# Side-chain swaps in a nanobody designed against a putative Atopobiaceae endonuclease

Target, a putative endonuclease from Atopobiaceae (possibly a single domain): MTTREVDGAGRAGGLPDYYVYVLECEDGSLYSGITVDVERRMAEHLSQEAPGAKYTRAHRPVALVALWRTSGRSLASKLEYRLHRARRAQKLALVENPDAAGEDYVSLGEAERERYWKAALEPRA

Starting nanobody (VHH): EVQLVESGGGLVQTGDSLRLSCAASGSITDIPLMAWFRQAPGKQRELVARVLLLGYTKYADFAKVRFTISRDTAKQTVYLQMSSLRPEDTAVYYCAVRYDGEDYWGQGTQVTVSS

Predicted complex (target, then binder):
């Protein structure tokens, strides 16, 4: 078992996976956020209730159009902040070429995104 | 201000296909939603299909099998491919877009399907 070390990059026992996502809503608007659990978060947005977001309660989401996995909340928040400040054309460019997010982010393709979306549409046990 | 120009309508026979086109013009980019509606004589205007900028579509039940909506984002153009046309598809077909919170409508193009 490897003990926790600091190796100049400031690492502590491995960081949990975090996800950054972009939703397209039925009015054509885009919403972005972060989560540790994609299926749960999509189900919350689709429920149209709390604990979903205020925005997606007013603007029904219809698709998960981009999804990235990264290590830890800090990297996820960096990409979310970049998306939040981007103009619409810049957000669309990143959705179209998700590898442009950078080496810290692994983009999840259409098949994986559709699996999460379809799972979130089913009743939860 | 957005201007919409429909084309591609006409008189056809049962079983034929038609492709409708609608070009949006004006100082516009990245139109979030484009749609086709239709209105038969004496009936209310009804949705045929809509398409969002990133390709997600919704169809009316009557259109799901026989009609296909698509768009060319670079040309700001939306299409409706209609197959296996029937006399009950006879209507004026309207292009619609939602842009900057407002809905814009074309003047319509007549589709007439004879027996």
């Amino acid at each position: 078992m490897t003990t926790r070390e600091v190796d100049g990059a400031g690492r502590a026992g491995g960081l949990p996976d975090y996800y950054v996502y972009v939703l397209e809503c039925e009015d054509g608007s885009l919403y972005s956020g972060i989560t540790v659990d994609v299926e749960r978060r999509m189900a919350e947005h689709l429920s149209q209730e709390a604990p979903g977001a205020k925005y997606t309660r007013a603007h029904r989401p219809v698709a998960l159009v981009a999804l990235w996995r990264t290590s830890g909340r800090s990297l996820a928040s960096k990409l979310e902040y970049r998306l939040h400040r981007a103009r619409r054309a810049q957000k669309l460019a990143l959705v179209e070429n998700p590898d442009a997010a950078g080496e810290d982010y692994v983009s999840l393709g259409e098949a994986e995104r559709e699996r999460y979306w379809k799972a979130a549409l089913e009743p939860r046990a | 201000e957005v201007q919409l120009v429909e084309s591609g309508g006409g008189l056809v026979q049962t079983g034929d296909s038609l492709r409708l086109s609608c070009a949006a013009s004006g100082s516009i980019t990245d139109i979030p939603l484009m749609a086709w509606f239709r209105q038969a004589p004496g009936k209310q205007r009804e949705l045929v299909a809509r398409v969002l900028l990133l390709g997600y579509t919704k169809y009316a039940d009557f259109a799901k099998v026989r009609f296909t909506i698509s768009r060319d984002t670079a040309k700001q153009t939306v299409y409706l491919q209609m197959s296996s046309l029937r006399p009950e598809d006879t209507a004026v077909y309207y292009c619609a877009v939602r842009y900057d919170g407002e809905d814009y409508w074309g003047q319509g193009t007549q589709v007439t399907v004879s027996s």

The target site comprised strand residues (including E24, G28, V62, A63 and V65), an acidic loop (E26, D27) and a helical surface (R88, A89, L92, V95, E96). The starting nanobody met it through CDR1 and CDR2. All swaps were in the nanobody, and numbering is sequential along each chain, without an antibody scheme. Each trial was compared with the parent sequence, the best design up to that point. Structures and effects alike came from computed models of the interface, not from measurement.

## Trial 1: L52→I

L52, in CDR2, rested against target E24 and E26. The predicted effect of isoleucine was strongly negative, and the nanobody could no longer be placed reliably. As the two residues are isomers, the position probably depended on shape as well as hydrophobicity.

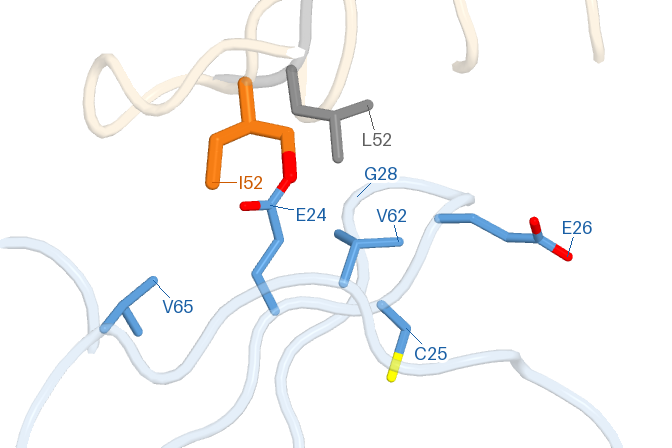
L52→I near target E24 and E26, with the old side chain in gray, the new one in orange and target residues in blue. Throughout, dashed lines are the polar contacts of just the one model drawn; only those that persist from model to model count as bonds in the text.

## Trial 2: D30→N, L53→Y and R98→K

D30 (CDR1) and L53 (CDR2) both touched target L92, while R98 (CDR3) had no consistent partner. The modelled interface improved, and this variant became the parent sequence. N30 and Y53 stayed on L92, N30 added a backbone hydrogen bond with target R88, and K98 grazed target D27. The new bond or the broader aromatic surface may have helped, but no swap was isolated.

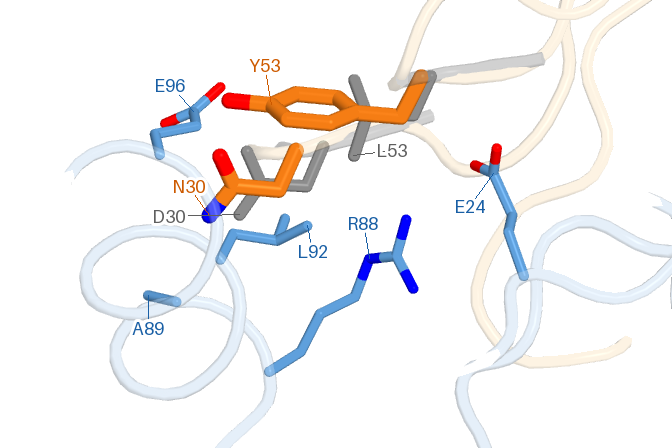
L53→Y and D30→N beside target R88 and L92.

## Trial 3: N30→H and Y56→P

N30 engaged target R88 and L92, whereas Y56 (CDR2) only brushed target E24 and V62. The pair was predicted to be beneficial and was carried forward. H30 kept the backbone bond and the L92 contact and also reached target A89, while P56 settled against V62. Wider coverage of the helix, a closer fit at the strand, or both could account for the gain.

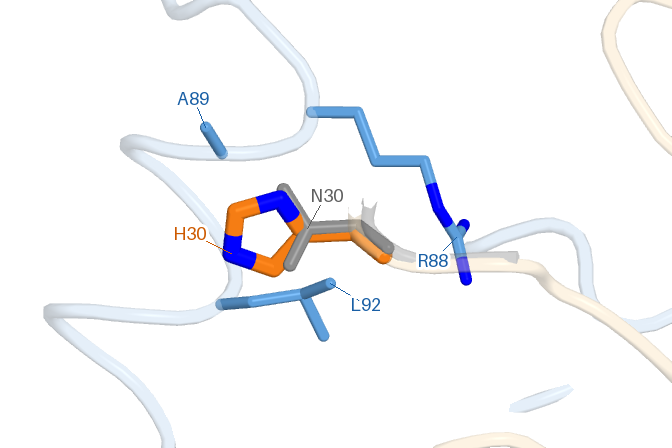
N30→H with target R88, A89 and L92.

## Trial 4: R50→T and L54→I

In CDR2, R50 lightly touched target E26 and V62. L54 formed a backbone hydrogen bond with target E24 and nestled among E24, V65, L92, V95 and E96. The swaps were predicted to destabilize the complex severely, and no dependable arrangement emerged. Branching near the backbone may have suited this partly hydrophobic pocket poorly, although losing the arginine could also have been responsible.

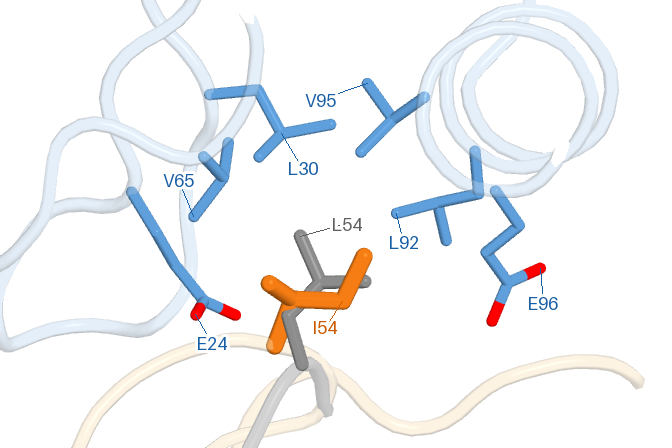
L54→I, overlaid on the parent pose, among target E24, V65, L92 and V95.

## Trial 5: R50→N, L54→Y and K98→H

R50 lay at the edge of the interface, L54 occupied its pocket, and K98 leaned on target D27. This variant was predicted to bind far worse. Its position was too uncertain to assign contacts. Tyrosine may have been too long or polar for the pocket, but its effect could not be separated from the others.

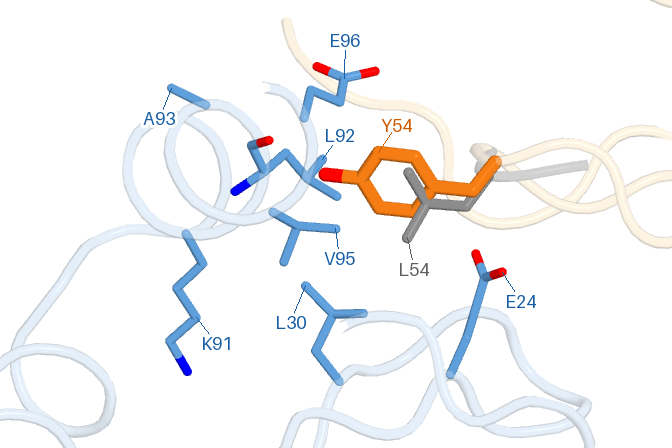
L54→Y, overlaid on the parent pose, near target L92, V95 and E96.

## Trial 6: L33→F and L54→P

L33 (CDR1) contacted target D27, and the L54 backbone bonded to target E24. The modelled interface deteriorated sharply, leaving no credible binding geometry. Proline lacks an amide hydrogen and restricts the backbone, so it may have disrupted that bond. Phenylalanine may also have crowded the acidic loop.

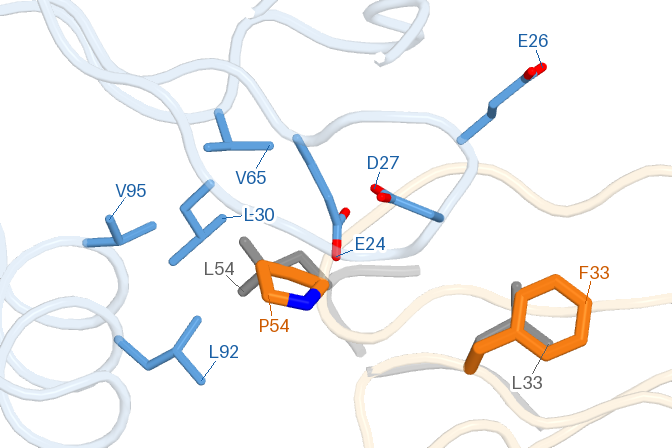
L54→P and L33→F, overlaid on the parent pose, with target E24, D27 and V65.

## Trial 7: H30→D and L52→H

H30 lay along target R88, A89 and L92, and L52 against target E24 and E26. The combination was predicted to be highly deleterious, with no well-defined complex. Aspartate 30 had been compatible with a modelled interface in the starting design, so suspicion fell more on the polar ring at 52.

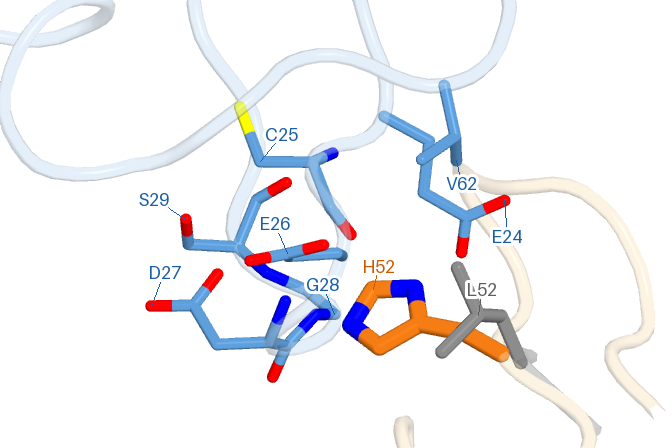
L52→H, overlaid on the parent pose, beside target E24, E26 and G28.

## Trial 8: P32→F and L52→K

P32 (CDR1) sat against target G28 and R88, and L52 against the target's glutamates 24 and 26. A large negative effect was predicted, and the nanobody's placement was unresolved. Phenylalanine may have been too bulky for the close approach to glycine, and lysine may have failed to reproduce leucine's packing.

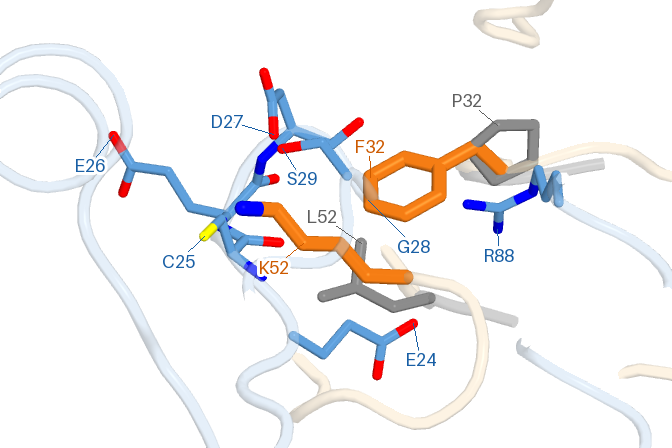
P32→F and L52→K, overlaid on the parent pose, with target E24, E26, G28 and R88.

## Trial 9: Y53→G and L54→I

Y53 and L54 each touched target L92 and made a backbone hydrogen bond with target E24. The variant was predicted to bind much worse and yielded no trustworthy contacts. Glycine removed the ring and probably loosened CDR2. Isoleucine 54 had now appeared in two poor variants, though never alone.

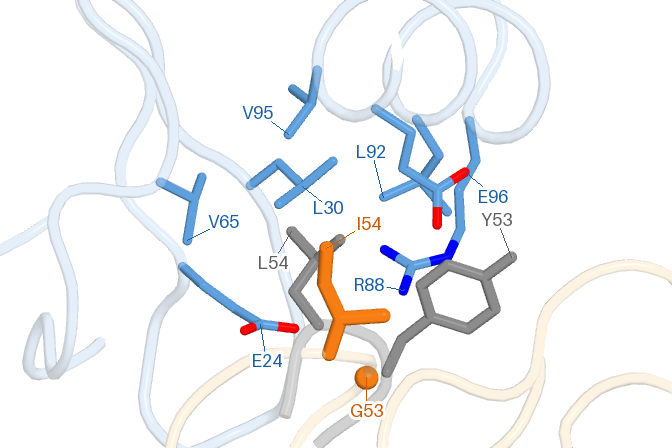
L54→I and Y53→G, overlaid on the parent pose, near target E24, V65 and L92.

## Trial 10: I31→F, L54→E and P56→L

I31 (CDR1) skimmed target R88, L54 filled its pocket, and P56 met target V62. These swaps were predicted to destabilize the complex greatly, and no reliable pose was found. One plausible cause was the carboxylate at 54, which would face nonpolar side chains and the like charges of target E24 and E96.

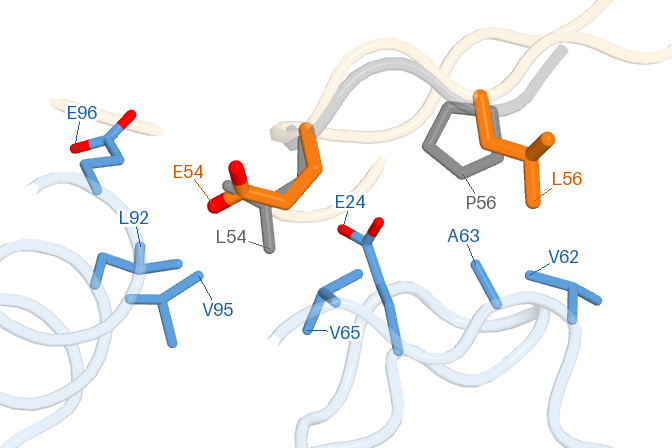
L54→E and P56→L, overlaid on the parent pose, with target E24, V62, V65 and E96.

## Trial 11: Y53→F, L54→F and P56→L

Y53 contacted target E24 and L92, L54 the pocket between them, and P56 target V62. The predicted effect was negative. F53 and L56 retained their predecessors' contacts, and nanobody K58 gained a salt bridge with target E26. F54 touched the same pocket residues but lost the backbone bond to E24, suggesting that the larger ring fitted only by shifting the loop.

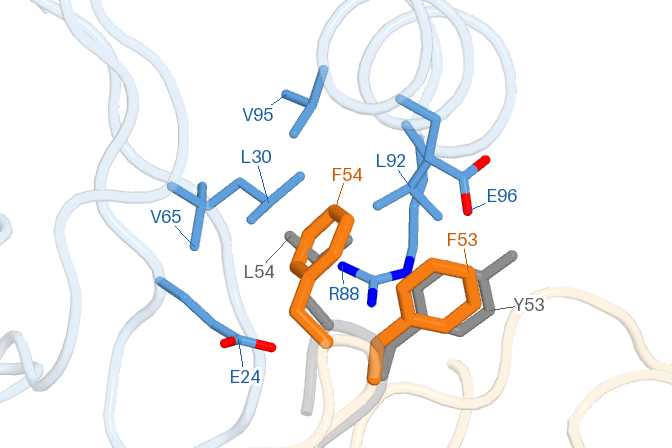
L54→F and Y53→F among target E24, V65, L92 and V95.

## Trial 12: H30→S, Y53→V and P56→N

H30 spanned target R88, A89 and L92, Y53 engaged target E24 and L92, and P56 touched target V62. The modelled interface deteriorated. S30 hydrogen-bonded to R88 but left A89 and L92, V53 kept L92 without the E24 bond, and N56 remained on V62. Nanobody K98 also lost target D27. The smaller side chains at 30 and 53 probably covered the helix less well.

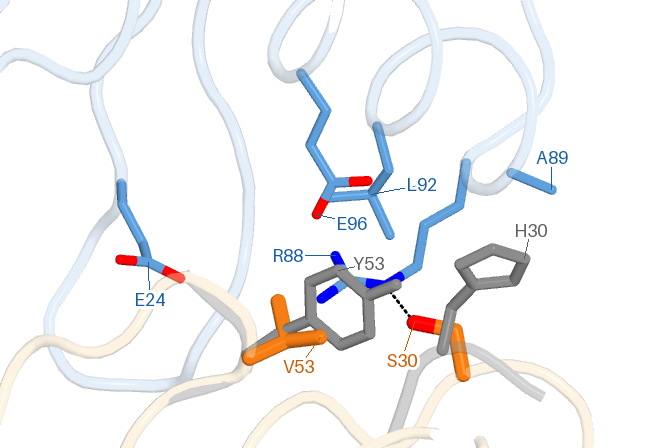
Y53→V and H30→S beside target R88, A89 and L92.

## Trial 13: H30→Y and P56→N

H30 held its backbone bond with target R88, and P56 adjoined target V62. The pair was predicted to be strongly deleterious. Y30 still touched target A89 and L92 but lost the R88 bond. The bond from Y53 to target E24 and the contact from K98 to target D27 also disappeared. N56 hydrogen-bonded to the V62 backbone and K58 formed a salt bridge with target E26, apparently without compensating. The bulkier tyrosine may have displaced the nanobody.

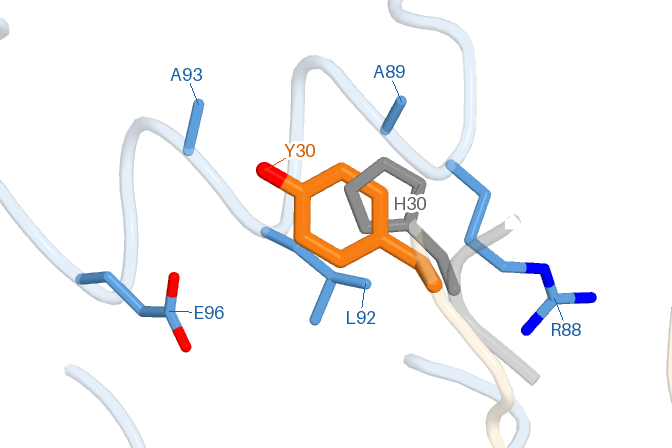
H30→Y with target R88, A89 and L92.

## Trial 14: L52→K

L52, next to target E24 and E26, was this time changed to lysine alone. The nanobody was predicted to bind far worse and had no clear docking position. Although the charges were complementary, leucine probably served by packing against the nonpolar stems of the glutamates, a role that a flexible, charged chain would fill poorly.

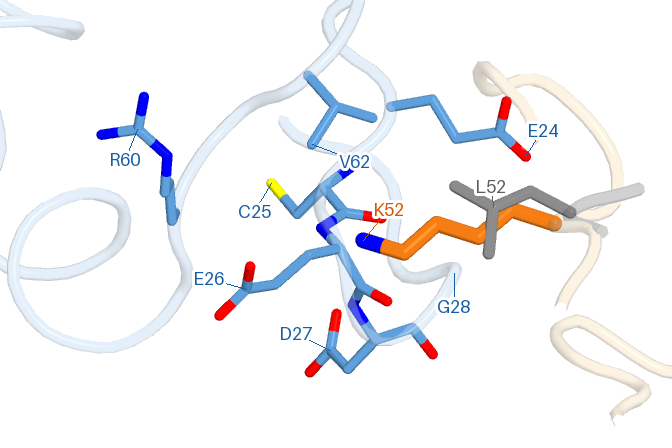
L52→K, overlaid on the parent pose, near target E24, E26 and D27.

## Trial 15: R50→S

R50 made only glancing contact with target E26 and V62. With serine, the modelled interface deteriorated greatly. S50 had no persistent partner, but so small a loss of contact did not explain the effect. Arginine may have supported the nanobody's loops or offset the target's negative charge.

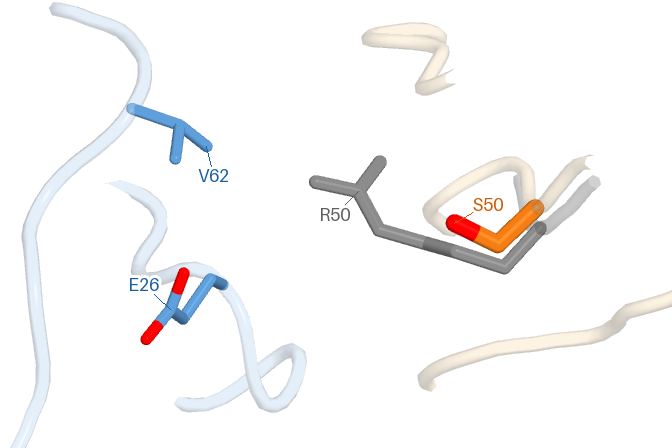
R50→S with target E26 and V62.

## Trial 16: L33→H

L33 rested on target D27. Histidine was predicted to destabilize the complex severely, and the binding mode became uncertain. Together with the earlier phenylalanine variant, this suggested that a ring fitted poorly in place of leucine.

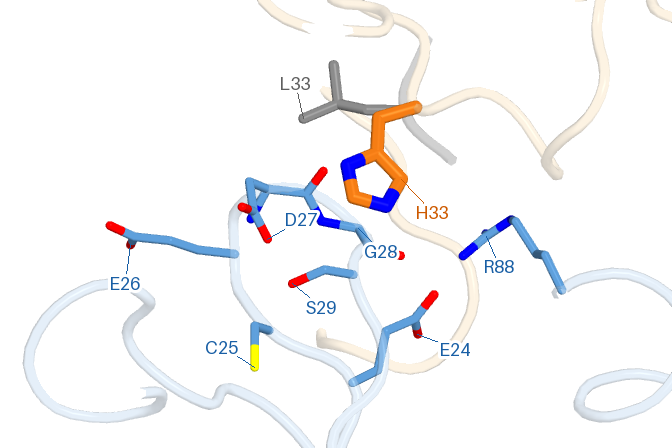
L33→H, overlaid on the parent pose, beside target E26, D27 and G28.

## Trial 17: L33→Q, Y53→I and P56→S

L33 touched target D27, Y53 target E24 and L92, and P56 target V62. The predicted effect was large and negative, and new contacts could not be assigned with confidence. Glutamine has no ring, so position 33 may have needed leucine's aliphatic character, although the other swaps could have contributed.

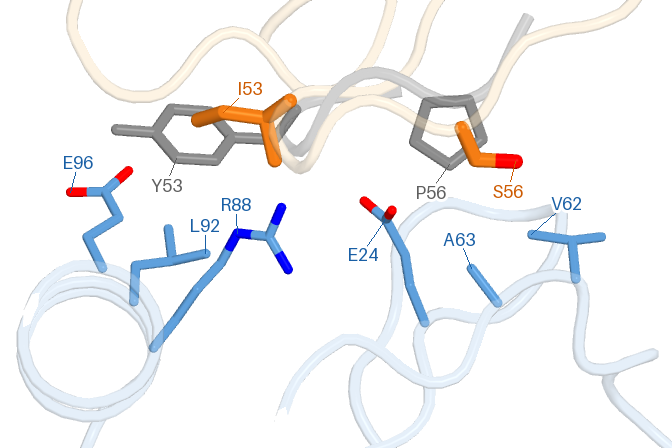
Y53→I and P56→S near target E24, V62 and L92.

## Trial 18: P56→N

P56, which lay against target V62, was changed alone. The swap was predicted to be beneficial and was retained. N56 stayed on V62, L52 gained contact with target G28, and Y53 lost its bond to target E24. Releasing proline's constraint may have let CDR2 settle differently. This result also pointed to the swaps accompanying N56 as the liabilities in trials 12 and 13.

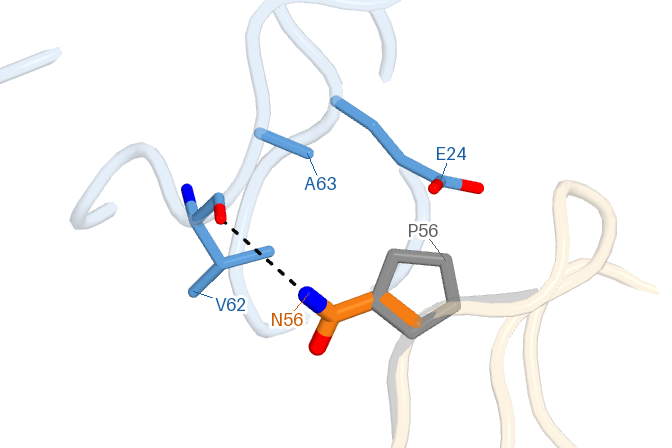
P56→N with target E24, V62 and A63.

## Final design: D30→H, L53→Y, Y56→N and R98→K

The best design was that of trial 18: EVQLVESGGGLVQTGDSLRLSCAASGSITHIPLMAWFRQAPGKQRELVARVLYLGNTKYADFAKVRFTISRDTAKQTVYLQMSSLRPEDTAVYYCAVKYDGEDYWGQGTQVTVSS

It was predicted to bind far better than the starting nanobody, and its interface was modelled with confidence.

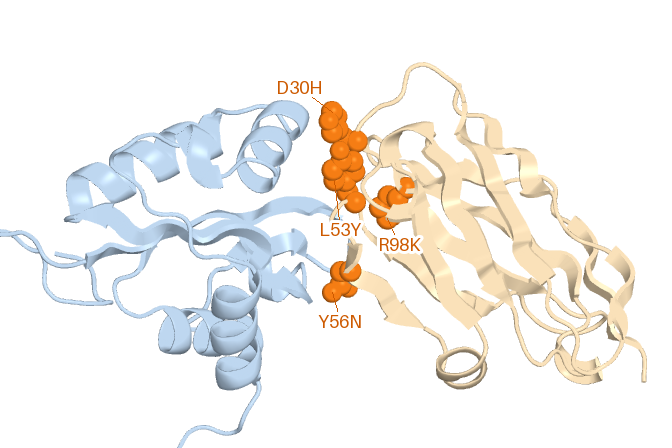
The final complex, with the target in pale blue, the nanobody in pale orange and side chains differing from the start as orange spheres.

## What the predictions favored

The predictions favored a leucine-rich binding surface: L52 against target E24 and G28, L33 against target D27, and L54 bonded through its backbone to E24 while packed among target V65, L92, V95 and E96. Single swaps supported keeping L52, L33 and the peripheral R50. Every replacement of L54 or P32 also fared worse, but always alongside other swaps.

Around this core, the preferred residue at 30 was histidine, which combined a backbone bond to target R88 with packing on A89 and L92. Asparagine was favored over proline at 56, beside target V62. Tyrosine at 53, on target L92, and lysine at 98 were carried along without being tested alone.

The models disfavored tyrosine at 30, serine at 50, histidine at 33, and even isoleucine at 52. Lysine at 52 did not help despite its acidic neighbors, and a new salt bridge did not rescue variants that lost backbone bonds, suggesting that fit mattered more here than added charge pairing.